This walk-through follows a nanobody, a small single-domain antibody fragment, as pairs of edits are tried on it one after another. The target is a bacterial DUF302 domain-containing protein, and the sequence shown may be one domain of it.

Target sequence: MQQLDYTVETKNNFEDTVISIEAKAQEKGFRVLAVHDVKATLESKGFNRDPLTIIEICNAKYASEVLAKDIKLALMLPCPICVYVEDNKTFISAMRPAAIPDFFPEADIKTIADEVDKIVVSILDEIK

Starting nanobody: QVQLVETGGGLVQAGGSLRLSCATSGFLEMALLMGWYRQAPGKERELVASIIGDDRTNYADSVKGRFTISRDNAKNTISLEMNSLKPDDTAVYYCNIWSRLFPAGSNWGQGTQVTVSS

In silico complex, binder last:
């Protein structure tokens, strides 16, 4: 049984961590489709919070394959990687792709999910 | 971080029924994946019932037709109605949820023991 997320603390500061994740994802064949500076967005609307950035990564081939098997997998795409500060520590958190097949047992996506899971975990492990 | 508390387990005779409840610390209506899992001694935790999005449910073949998962967003609870219980259903039952808006927790609760006697 897979946990639903993979979360690690990094010794790098918040800003460097975001930059490193973008670079590492591209090195491993994923495009960064969006980077959401959630703190900046909320502050523009009058709310405060500690830093949180969501980095959305995607590989078009993997995405096309899983969407062909079950369109509701669009709820899981693109893969989000979160960088956030809590108690003055920086964390990186991502959904475990390897946990997704249990929710879509008829879609036959385990091989794809396991391949993507290894890549996502390696991105976090190489940066932390 | 979402906290999860499972309740409603107990000892019941085969053929009986139980209703499990999972209290979440909030944000249930924003969850994309919700599930009830069970873990028997010496076995891995397995997903037995799930909700994807608003209303798409799945059940393991071993519980299909006997178990029903539901959620109540107003109370921030997920429920598992278990009917026609069998000794093979004996396990510790856990819930979990996931959402894109917050780092999803792998914070399993303590679970609730279900014991089905023959």
């Amino acid at each position: 049984m897979q946990q639903l997320d993979y979360t690690v603390e990094t010794k790098n500061n918040f800003e460097d961590t975001v930059i490193s994740i973008e670079a590492k994802a591209q090195e491993k064949g994923f495009r960064v489709l969006a980077v959401h500076d959630v703190k900046a967005t909320l502050e523009s609307k009058g709310f405060n919070r500690d830093p949180l950035t969501i980095i959305e990564i995607c590989n078009a081939k993997y995405a096309s394959e899983v969407l062909a098997k079950d369109i509701k997998l669009a709820l899981m795409l693109p893969c989000p990687i979160c960088v956030y500060v809590e108690d003055n520590k920086t964390f990186i958190s991502a959904m475990r792709p390897a946990a997704i097949p249990d929710f879509f047992p008829e879609a036959d996506i385990k091989t794809i999910a396991d391949e993507v899971d290894k890549i996502v975990v390696s991105i976090l492990d190489e940066i932390k | 971080q979402v906290q999860l508390v499972e309740t409603g387990g107990g000892l019941v005779q085969a053929g009986g029924s139980l209703r499990l409840s999972c209290a979440t610390s909030g944000f249930l209506e924003m969850a994309l994946l919700m599930g009830w899992y069970r873990q028997a001694p010496g076995k891995e935790r397995e997903l037995v019932a799930s909700i994807i999005g608003d209303d798409r449910t799945n059940y393991a073949d071993s519980v299909k037709g006997r178990f029903t998962i539901s959620r109540d967003n107003a109370k921030n609870t997920i429920s598992l109605e278990m009917n026609s219980l069998k000794p093979d259903d004996t396990a510790v039952y856990y819930c979990n949820i996931w959402s894109r808006l917050f780092p999803a927790g792998s914070n399993w609760g303590q679970g609730t023991q279900v014991t089905v006697s023959s």

Residues are numbered sequentially along each chain, not by an antibody scheme. Every structure and every outcome here is computed, not measured: when a mutant is said to bind better or worse, that is a model's prediction, and whether any of these designs really binds is unknown.

The starting binder lies across a largely greasy surface. From its first loop (CDR1), Leu32 and Leu33 rest on the target's Met76, and Leu33 also reaches the target's Phe103. Framework Leu47 and CDR2 residues Ser50 and Ile52 gather around that same Phe103. In CDR3, Trp98 sits among the target's Leu4, Met76, Pro80 and Met95. Two arginines add charge: Arg56 (CDR2) pairs with the target's Asp70, and Arg100 (CDR3) with its Glu56.

Each mutant below carries two edits and is compared with the template, the best design so far.

## Mutant 1: R56Q and R100K

In the template, Arg56 forms a salt bridge with the target's Asp70 and packs against Lys72. Arg100 forms a salt bridge with Glu56, hydrogen-bonds to the backbone of Pro78 and rests on Pro80.

Status of R56Q with R100K: predicted affinity retained from the template, which stays unchanged. Gln56 only grazes Lys72 and Phe104, while Lys100 keeps the Glu56 salt bridge and packs on Ile54 and Pro80. Keeping a positive charge at 100 probably helps offset what is lost.

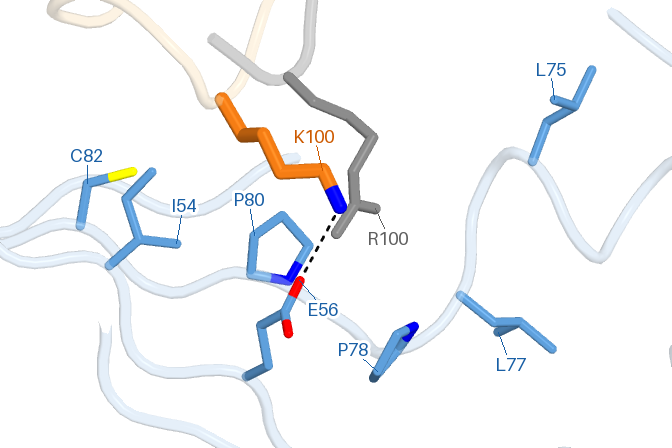
R100K, with the old side chain in gray, the new one in orange and target residues, including Ile54, Glu56 and Pro80, in blue. Here and below, any dashes link polar atoms that lie close in one sampled model; only those that persist from model to model count as bonds in the text.

## Mutant 2: L32F and L33R

Both edits fall in CDR1. Leu32 packs on the target's Met76; Leu33 packs on Met76 and Phe103.

Relative to the template, L32F with L33R makes the predicted interaction far weaker, so the template stands. The model finds no pose it trusts, leaving no new contacts to read. A likely factor is Arg33, which puts a charge where a greasy side chain met greasy neighbors.

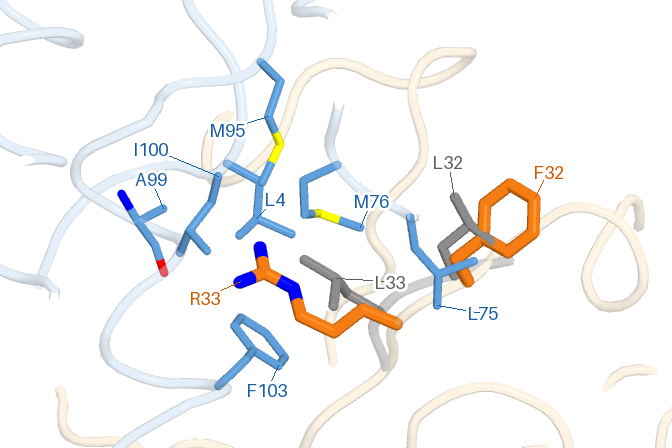
L32F and L33R laid onto the earlier design's pose, near target Leu75, Met76 and Phe103.

## Mutant 3: F102Y and A104R

Both edits are in CDR3. Phe102 has no lasting contact with the target, and Ala104 makes only light contact with Asp5 and Ser93.

With F102Y and A104R, this binder is predicted to grip the target about the same, and the template is kept. Tyr102 still finds no partner. Arg104 gains a salt bridge with the target's Glu86 and packs on Phe91, but Trp98 loses its contact with Met76. Those changes may roughly cancel.

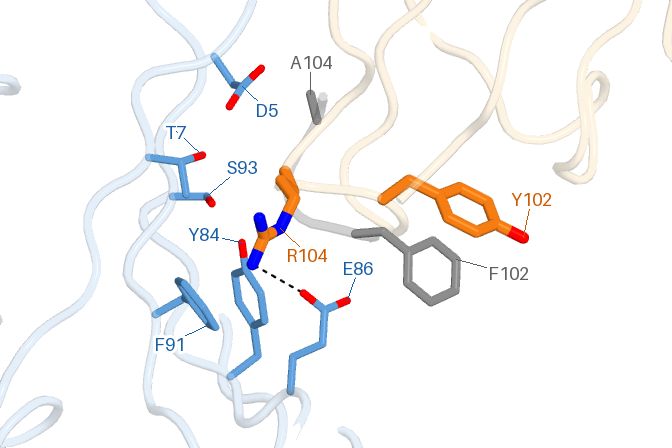
A104R and F102Y, with the old binder laid onto the new pose, near target Asp5, Glu86 and Phe91.

## Mutant 4: R56M and R100H

The two arginines change again: Arg56, paired with the target's Asp70, and Arg100, paired with Glu56 and bonded to the Pro78 backbone.

Honestly, the R56M and R100H mutant looks like a step backward in the prediction, and the template does not change. Met56 packs on Lys72 and Phe104; His100 packs on Ile54 and Pro80. Both salt bridges are gone. Histidine is shorter than arginine and less reliably charged, which may explain why it serves less well here than lysine did.

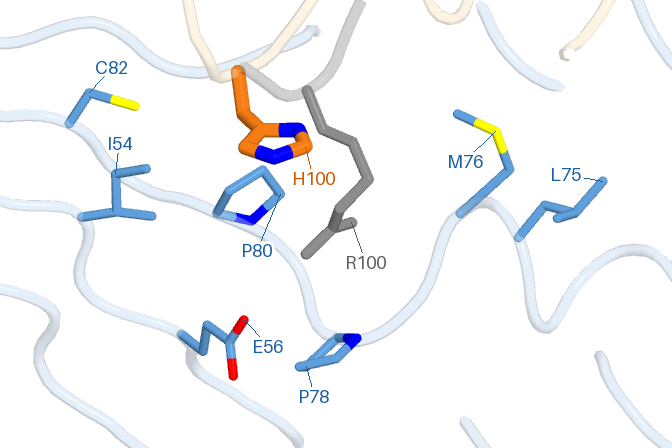
R100H near target Ile54, Glu56, Pro78 and Pro80.

## Mutant 5: L32Y and A104T

Leu32 packs on the target's Met76, and Ala104 lightly meets Asp5 and Ser93.

Status of L32Y with A104T: predicted affinity diminished versus the template, which remains in place. Tyr32 still packs on Met76, Thr104 keeps only a faint contact with Asp5, and the binder's Asp55 even gains a salt bridge with the target's Lys72. The contacts therefore don't explain the loss; tyrosine's extra bulk and polarity beside a greasy patch may contribute.

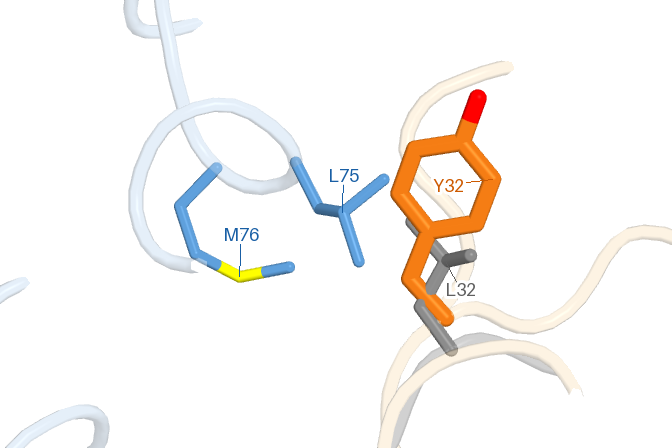
L32Y near target Leu75 and Met76.

## Mutant 6: I97V and P103D

Ile97 makes slight contact with the target's Leu4. Pro103, also in CDR3, packs on Tyr84 and Ser93.

Relative to the template, I97V with P103D makes the predicted interaction weaker, and the template carries on as before. Val97 keeps the same slight contact. Asp103 forms a salt bridge with the target's Arg49 but gives up Tyr84 and Ser93. The new charge pair apparently doesn't repay the lost packing.

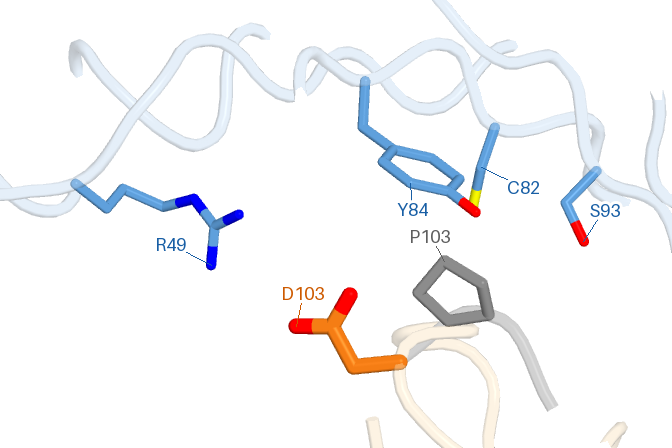
P103D near target Arg49, Cys82, Tyr84 and Ser93.

## Mutant 7: R100L and P103H

Arg100 holds the target's Glu56 and the Pro78 backbone, while Pro103 packs on Tyr84 and Ser93.

With R100L and P103H, this binder is predicted to grip the target far worse; the template is retained. No trustworthy pose emerges, so the new contacts are unknown. Leucine cannot pair with Glu56, which plausibly accounts for part of the drop, though His103 may share the blame.

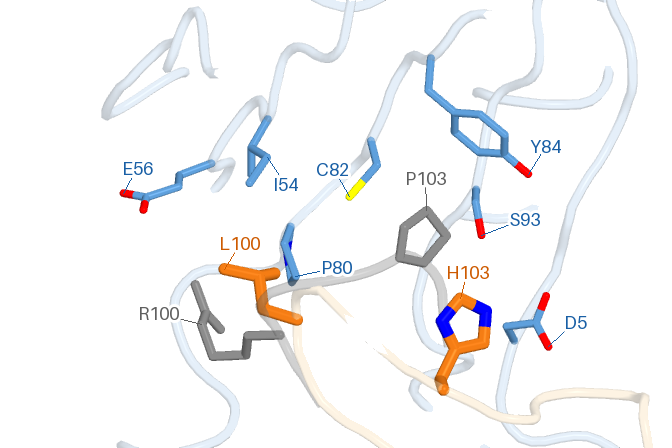
R100L and P103H near target Ile54, Glu56, Pro80 and Tyr84.

## Mutant 8: I52V and L101E

Ile52 in CDR2 packs on the target's Phe103 and Phe104. Leu101 in CDR3 has no steady partner on the target.

Honestly, the I52V and L101E mutant looks like an improvement in the prediction, and it becomes the new template. Val52 keeps both phenylalanines, and Glu101 still meets nothing lasting. Nearby, Arg100 now packs on Pro78 and Pro103 on Cys82. These modest shifts don't clearly explain the gain, and the two edits can't be separated.

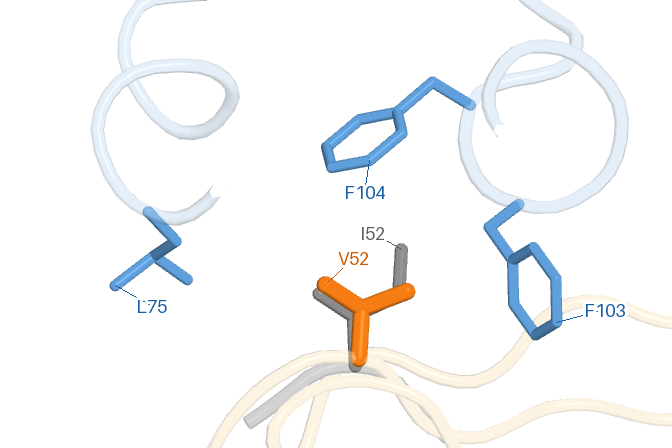
I52V near target Leu75, Phe103 and Phe104.

## Mutant 9: M34I and S106A

Met34 in CDR1 makes light contact with the target's Phe103. Ser106, late in CDR3, brushes Gln3 and Asp5.

Status of M34I with S106A: predicted affinity improved over the template, so both edits are carried forward. Ile34 touches Phe103 as lightly as before, and Ala106 loses its slight contacts. Nothing in the contacts accounts for the gain.

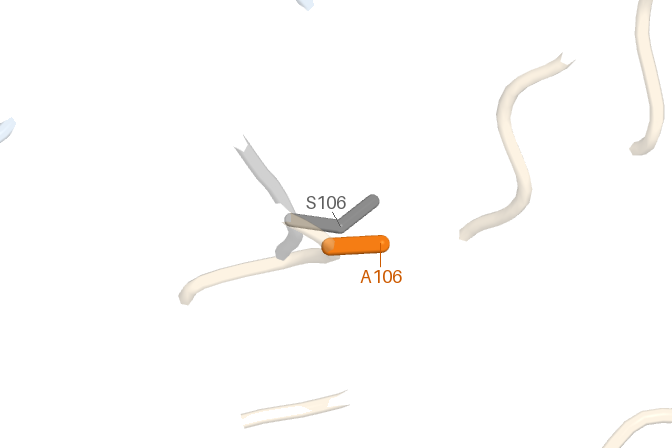
S106A, with no target residue close enough to be drawn.

## Mutant 10: I34M and A104G

One edit returns position 34 to methionine; Ile34 lightly touches the target's Phe103. The other trims Ala104, which lies lightly against Asp5, Cys82, Tyr84 and Ser93.

Relative to the template, I34M with A104G makes the predicted interaction weaker, and the template holds. Met34 keeps its light contact, and Gly104 trades Cys82 for Thr7. Elsewhere, Arg45 and Trp108 pack on Met1, but Arg100 loses a hydrogen bond to the Met76 backbone, and Pro103 loses Ile54 and Pro80. Glycine's flexibility may loosen this part of CDR3.

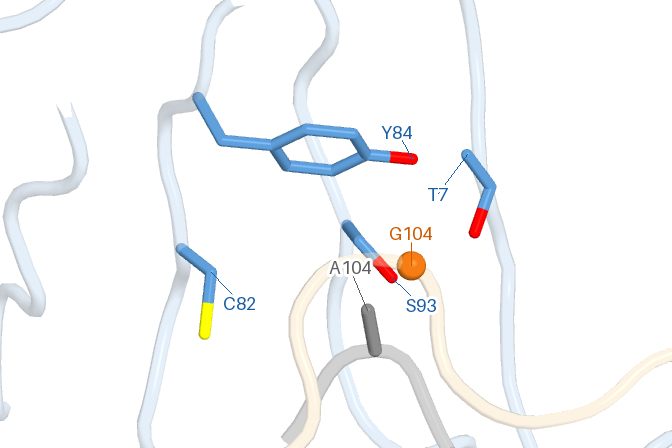
A104G near target Thr7, Cys82, Tyr84 and Ser93.

## Mutant 11: L32I and G105F

Leu32 now packs on the target's Leu75. Gly105 in CDR3 has no steady contact.

With L32I and G105F, this binder is predicted to grip the target better, and the mutant becomes the template. Ile32 still packs on Leu75. Phe105 packs on Leu4, Asp5, Met95 and Phe103, and its backbone hydrogen-bonds to Asp5. Phe102 also reaches Leu52, and Trp108 reaches Leu4. A large aromatic side chain where there was none probably adds useful greasy contact, though L32I may contribute.

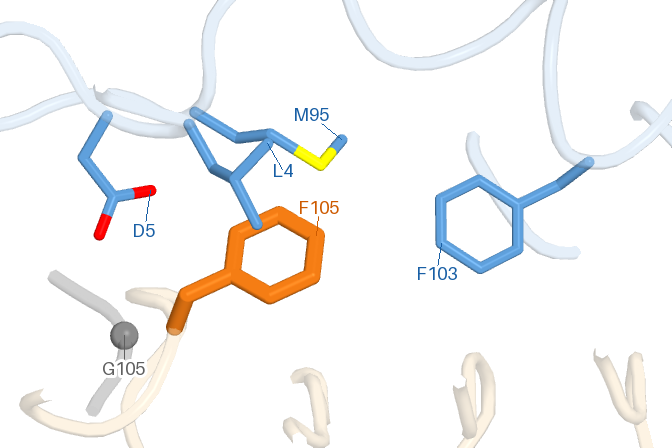
G105F near target Leu4, Asp5, Met95 and Phe103.

## Mutant 12: N96Q and F105L

Asn96 slightly touches the target's Leu4. Phe105 packs on Leu4, Asp5, Met95 and Phe103, with a backbone hydrogen bond to Asp5.

Honestly, the N96Q and F105L mutant looks like a step backward in the prediction, so the template is not replaced. Gln96 packs on Leu4, and Arg100 gains Pro78 and a bond to the Leu77 backbone, but Leu105 holds no steady contact. Leucine is smaller than phenylalanine and not aromatic, and it seems unable to fill the same role.

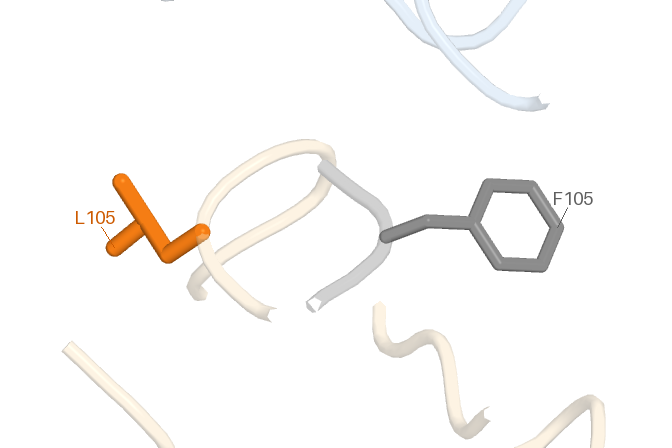
F105L, with the old binder laid onto the new pose and no target residue close enough to be drawn.

## Mutant 13: L33A and R56D

Leu33 packs on the target's Met76 and Phe103. Arg56 pairs with Asp70 and packs on Lys72.

Status of L33A with R56D: predicted affinity greatly diminished versus the template, which stays. Again there is no reliable pose to inspect. Alanine offers much less greasy surface than leucine, and Asp56 would bring a negative charge toward Asp70; either could hurt.

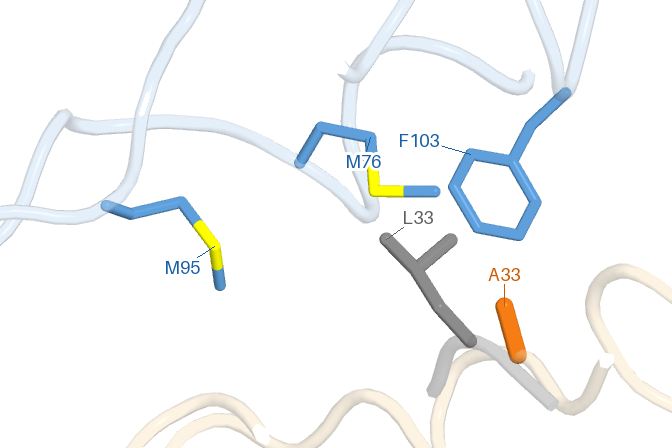
L33A near target Met76, Met95 and Phe103.

## Mutant 14: R56E and P103M

Arg56 pairs with the target's Asp70. Pro103 now packs on Ile54, Pro80 and Cys82.

Relative to the template, R56E with P103M makes the predicted interaction far weaker, and the template persists. Met103 keeps all three of its contacts. Glu56 finds Lys72 but sits near the like-charged Asp70, a probable source of repulsion. Trp98 also loses Pro80, Arg100 the Pro78 backbone and Phe102 Leu52.

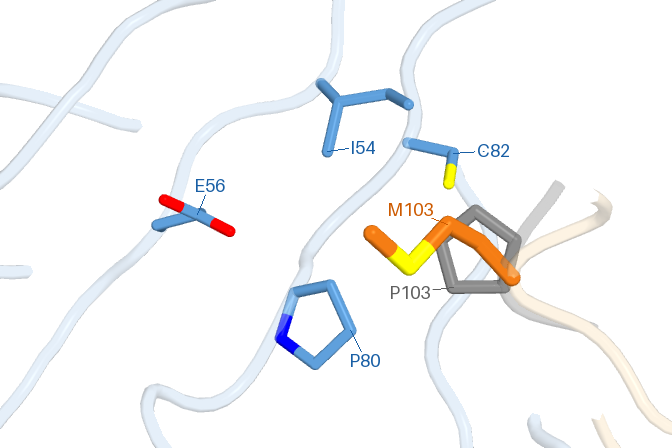
P103M near target Ile54, Glu56, Pro80 and Cys82.

## Mutant 15: G53S and R100I

Gly53 in CDR2 grazes the target's Leu75. Arg100 pairs with Glu56 and hydrogen-bonds to the backbones of Leu75 and Pro78.

With G53S and R100I, this binder is predicted to grip the target far worse, leaving the template as it is. The model offers no dependable pose. Isoleucine, like leucine before it, has no charge for Glu56, a likely part of the problem.

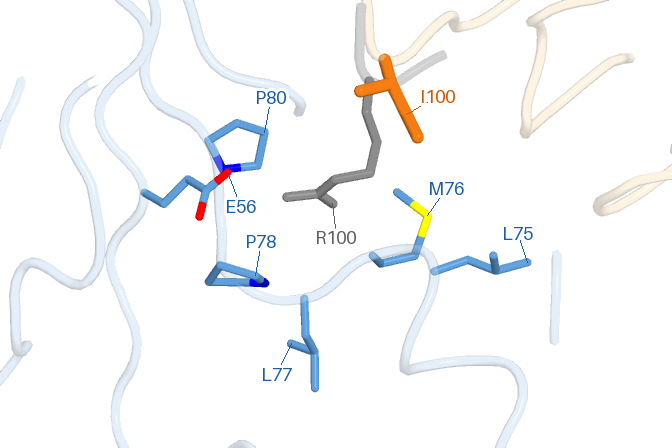
R100I near target Glu56, Leu75, Leu77 and Pro78.

## Mutant 16: I32L and R56K

Ile32 packs on the target's Leu75. Arg56 pairs with Asp70 and packs on Lys72.

Honestly, the I32L and R56K mutant looks like a step backward in the prediction, and the template survives. Leu32 touches Leu75 only lightly. Lys56 keeps the positive charge, yet it loses the salt bridge and barely meets Lys72. Weaker contact at both positions may explain the drop, without showing which matters more.

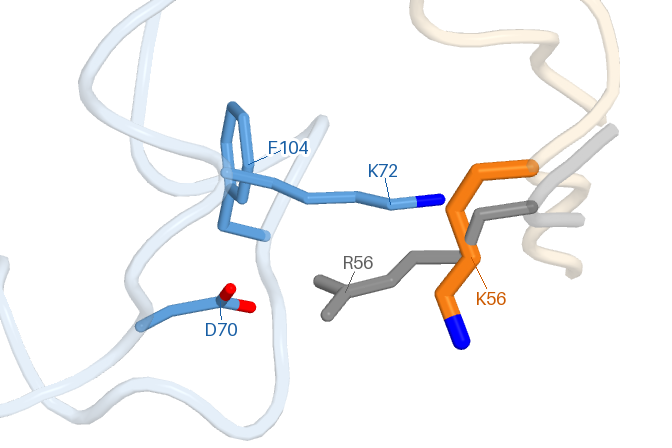
R56K near target Asp70, Lys72 and Phe104.

## The final design

The best design overall is the template set by L32I with G105F, which also carries I52V, L101E, M34I and S106A. It is predicted to bind far better than the starting nanobody, with a confidently modelled interface.

Final nanobody: QVQLVETGGGLVQAGGSLRLSCATSGFLEMAILIGWYRQAPGKERELVASIVGDDRTNYADSVKGRFTISRDNAKNTISLEMNSLKPDDTAVYYCNIWSREFPAFANWGQGTQVTVSS

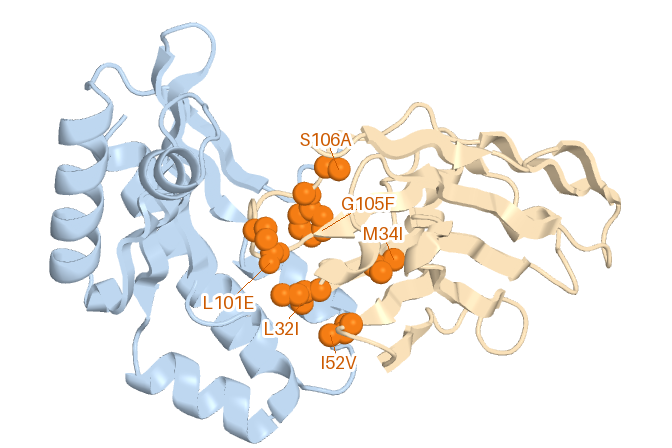
The whole final complex, with the target in pale blue, the binder in pale orange and the side chains that differ from the start as orange spheres.

## What this target wants from a binder

The predictions favor a greasy core framed by well-placed positive charge. Because edits came in pairs, most lessons about single positions remain tentative.

Around the target's Leu75, Met76 and Phe103, the predictions favor isoleucine at 32 and leucine at 33. Mutants with leucine, tyrosine or phenylalanine at 32 fare worse, as do those with alanine or arginine at 33. Valine at 52 suits Phe103 and Phe104, and Trp98, never edited, covers Met76, Pro80 and Met95.

Position 100 wants a long, positive side chain for Glu56. Arginine is the safest choice and lysine appears tolerable, while the histidine mutant is worse and the leucine and isoleucine mutants far worse. Position 56 favors arginine opposite Asp70: glutamine held even in the early template, methionine and lysine accompanied losses, and the acidic residues accompanied large ones.

In late CDR3, phenylalanine at 105 looks valuable against Leu4, Met95 and Phe103, and leucine is a poor stand-in. Proline is best kept at 103, since the aspartate, histidine and methionine mutants all lose ground. Alanine at 104 is a sensible default: arginine brought no gain, and the threonine and glycine mutants were worse.

Above all, avoid negative charge near Asp70, the loss of positive charge facing Glu56, and charged or undersized side chains against Met76 and Phe103.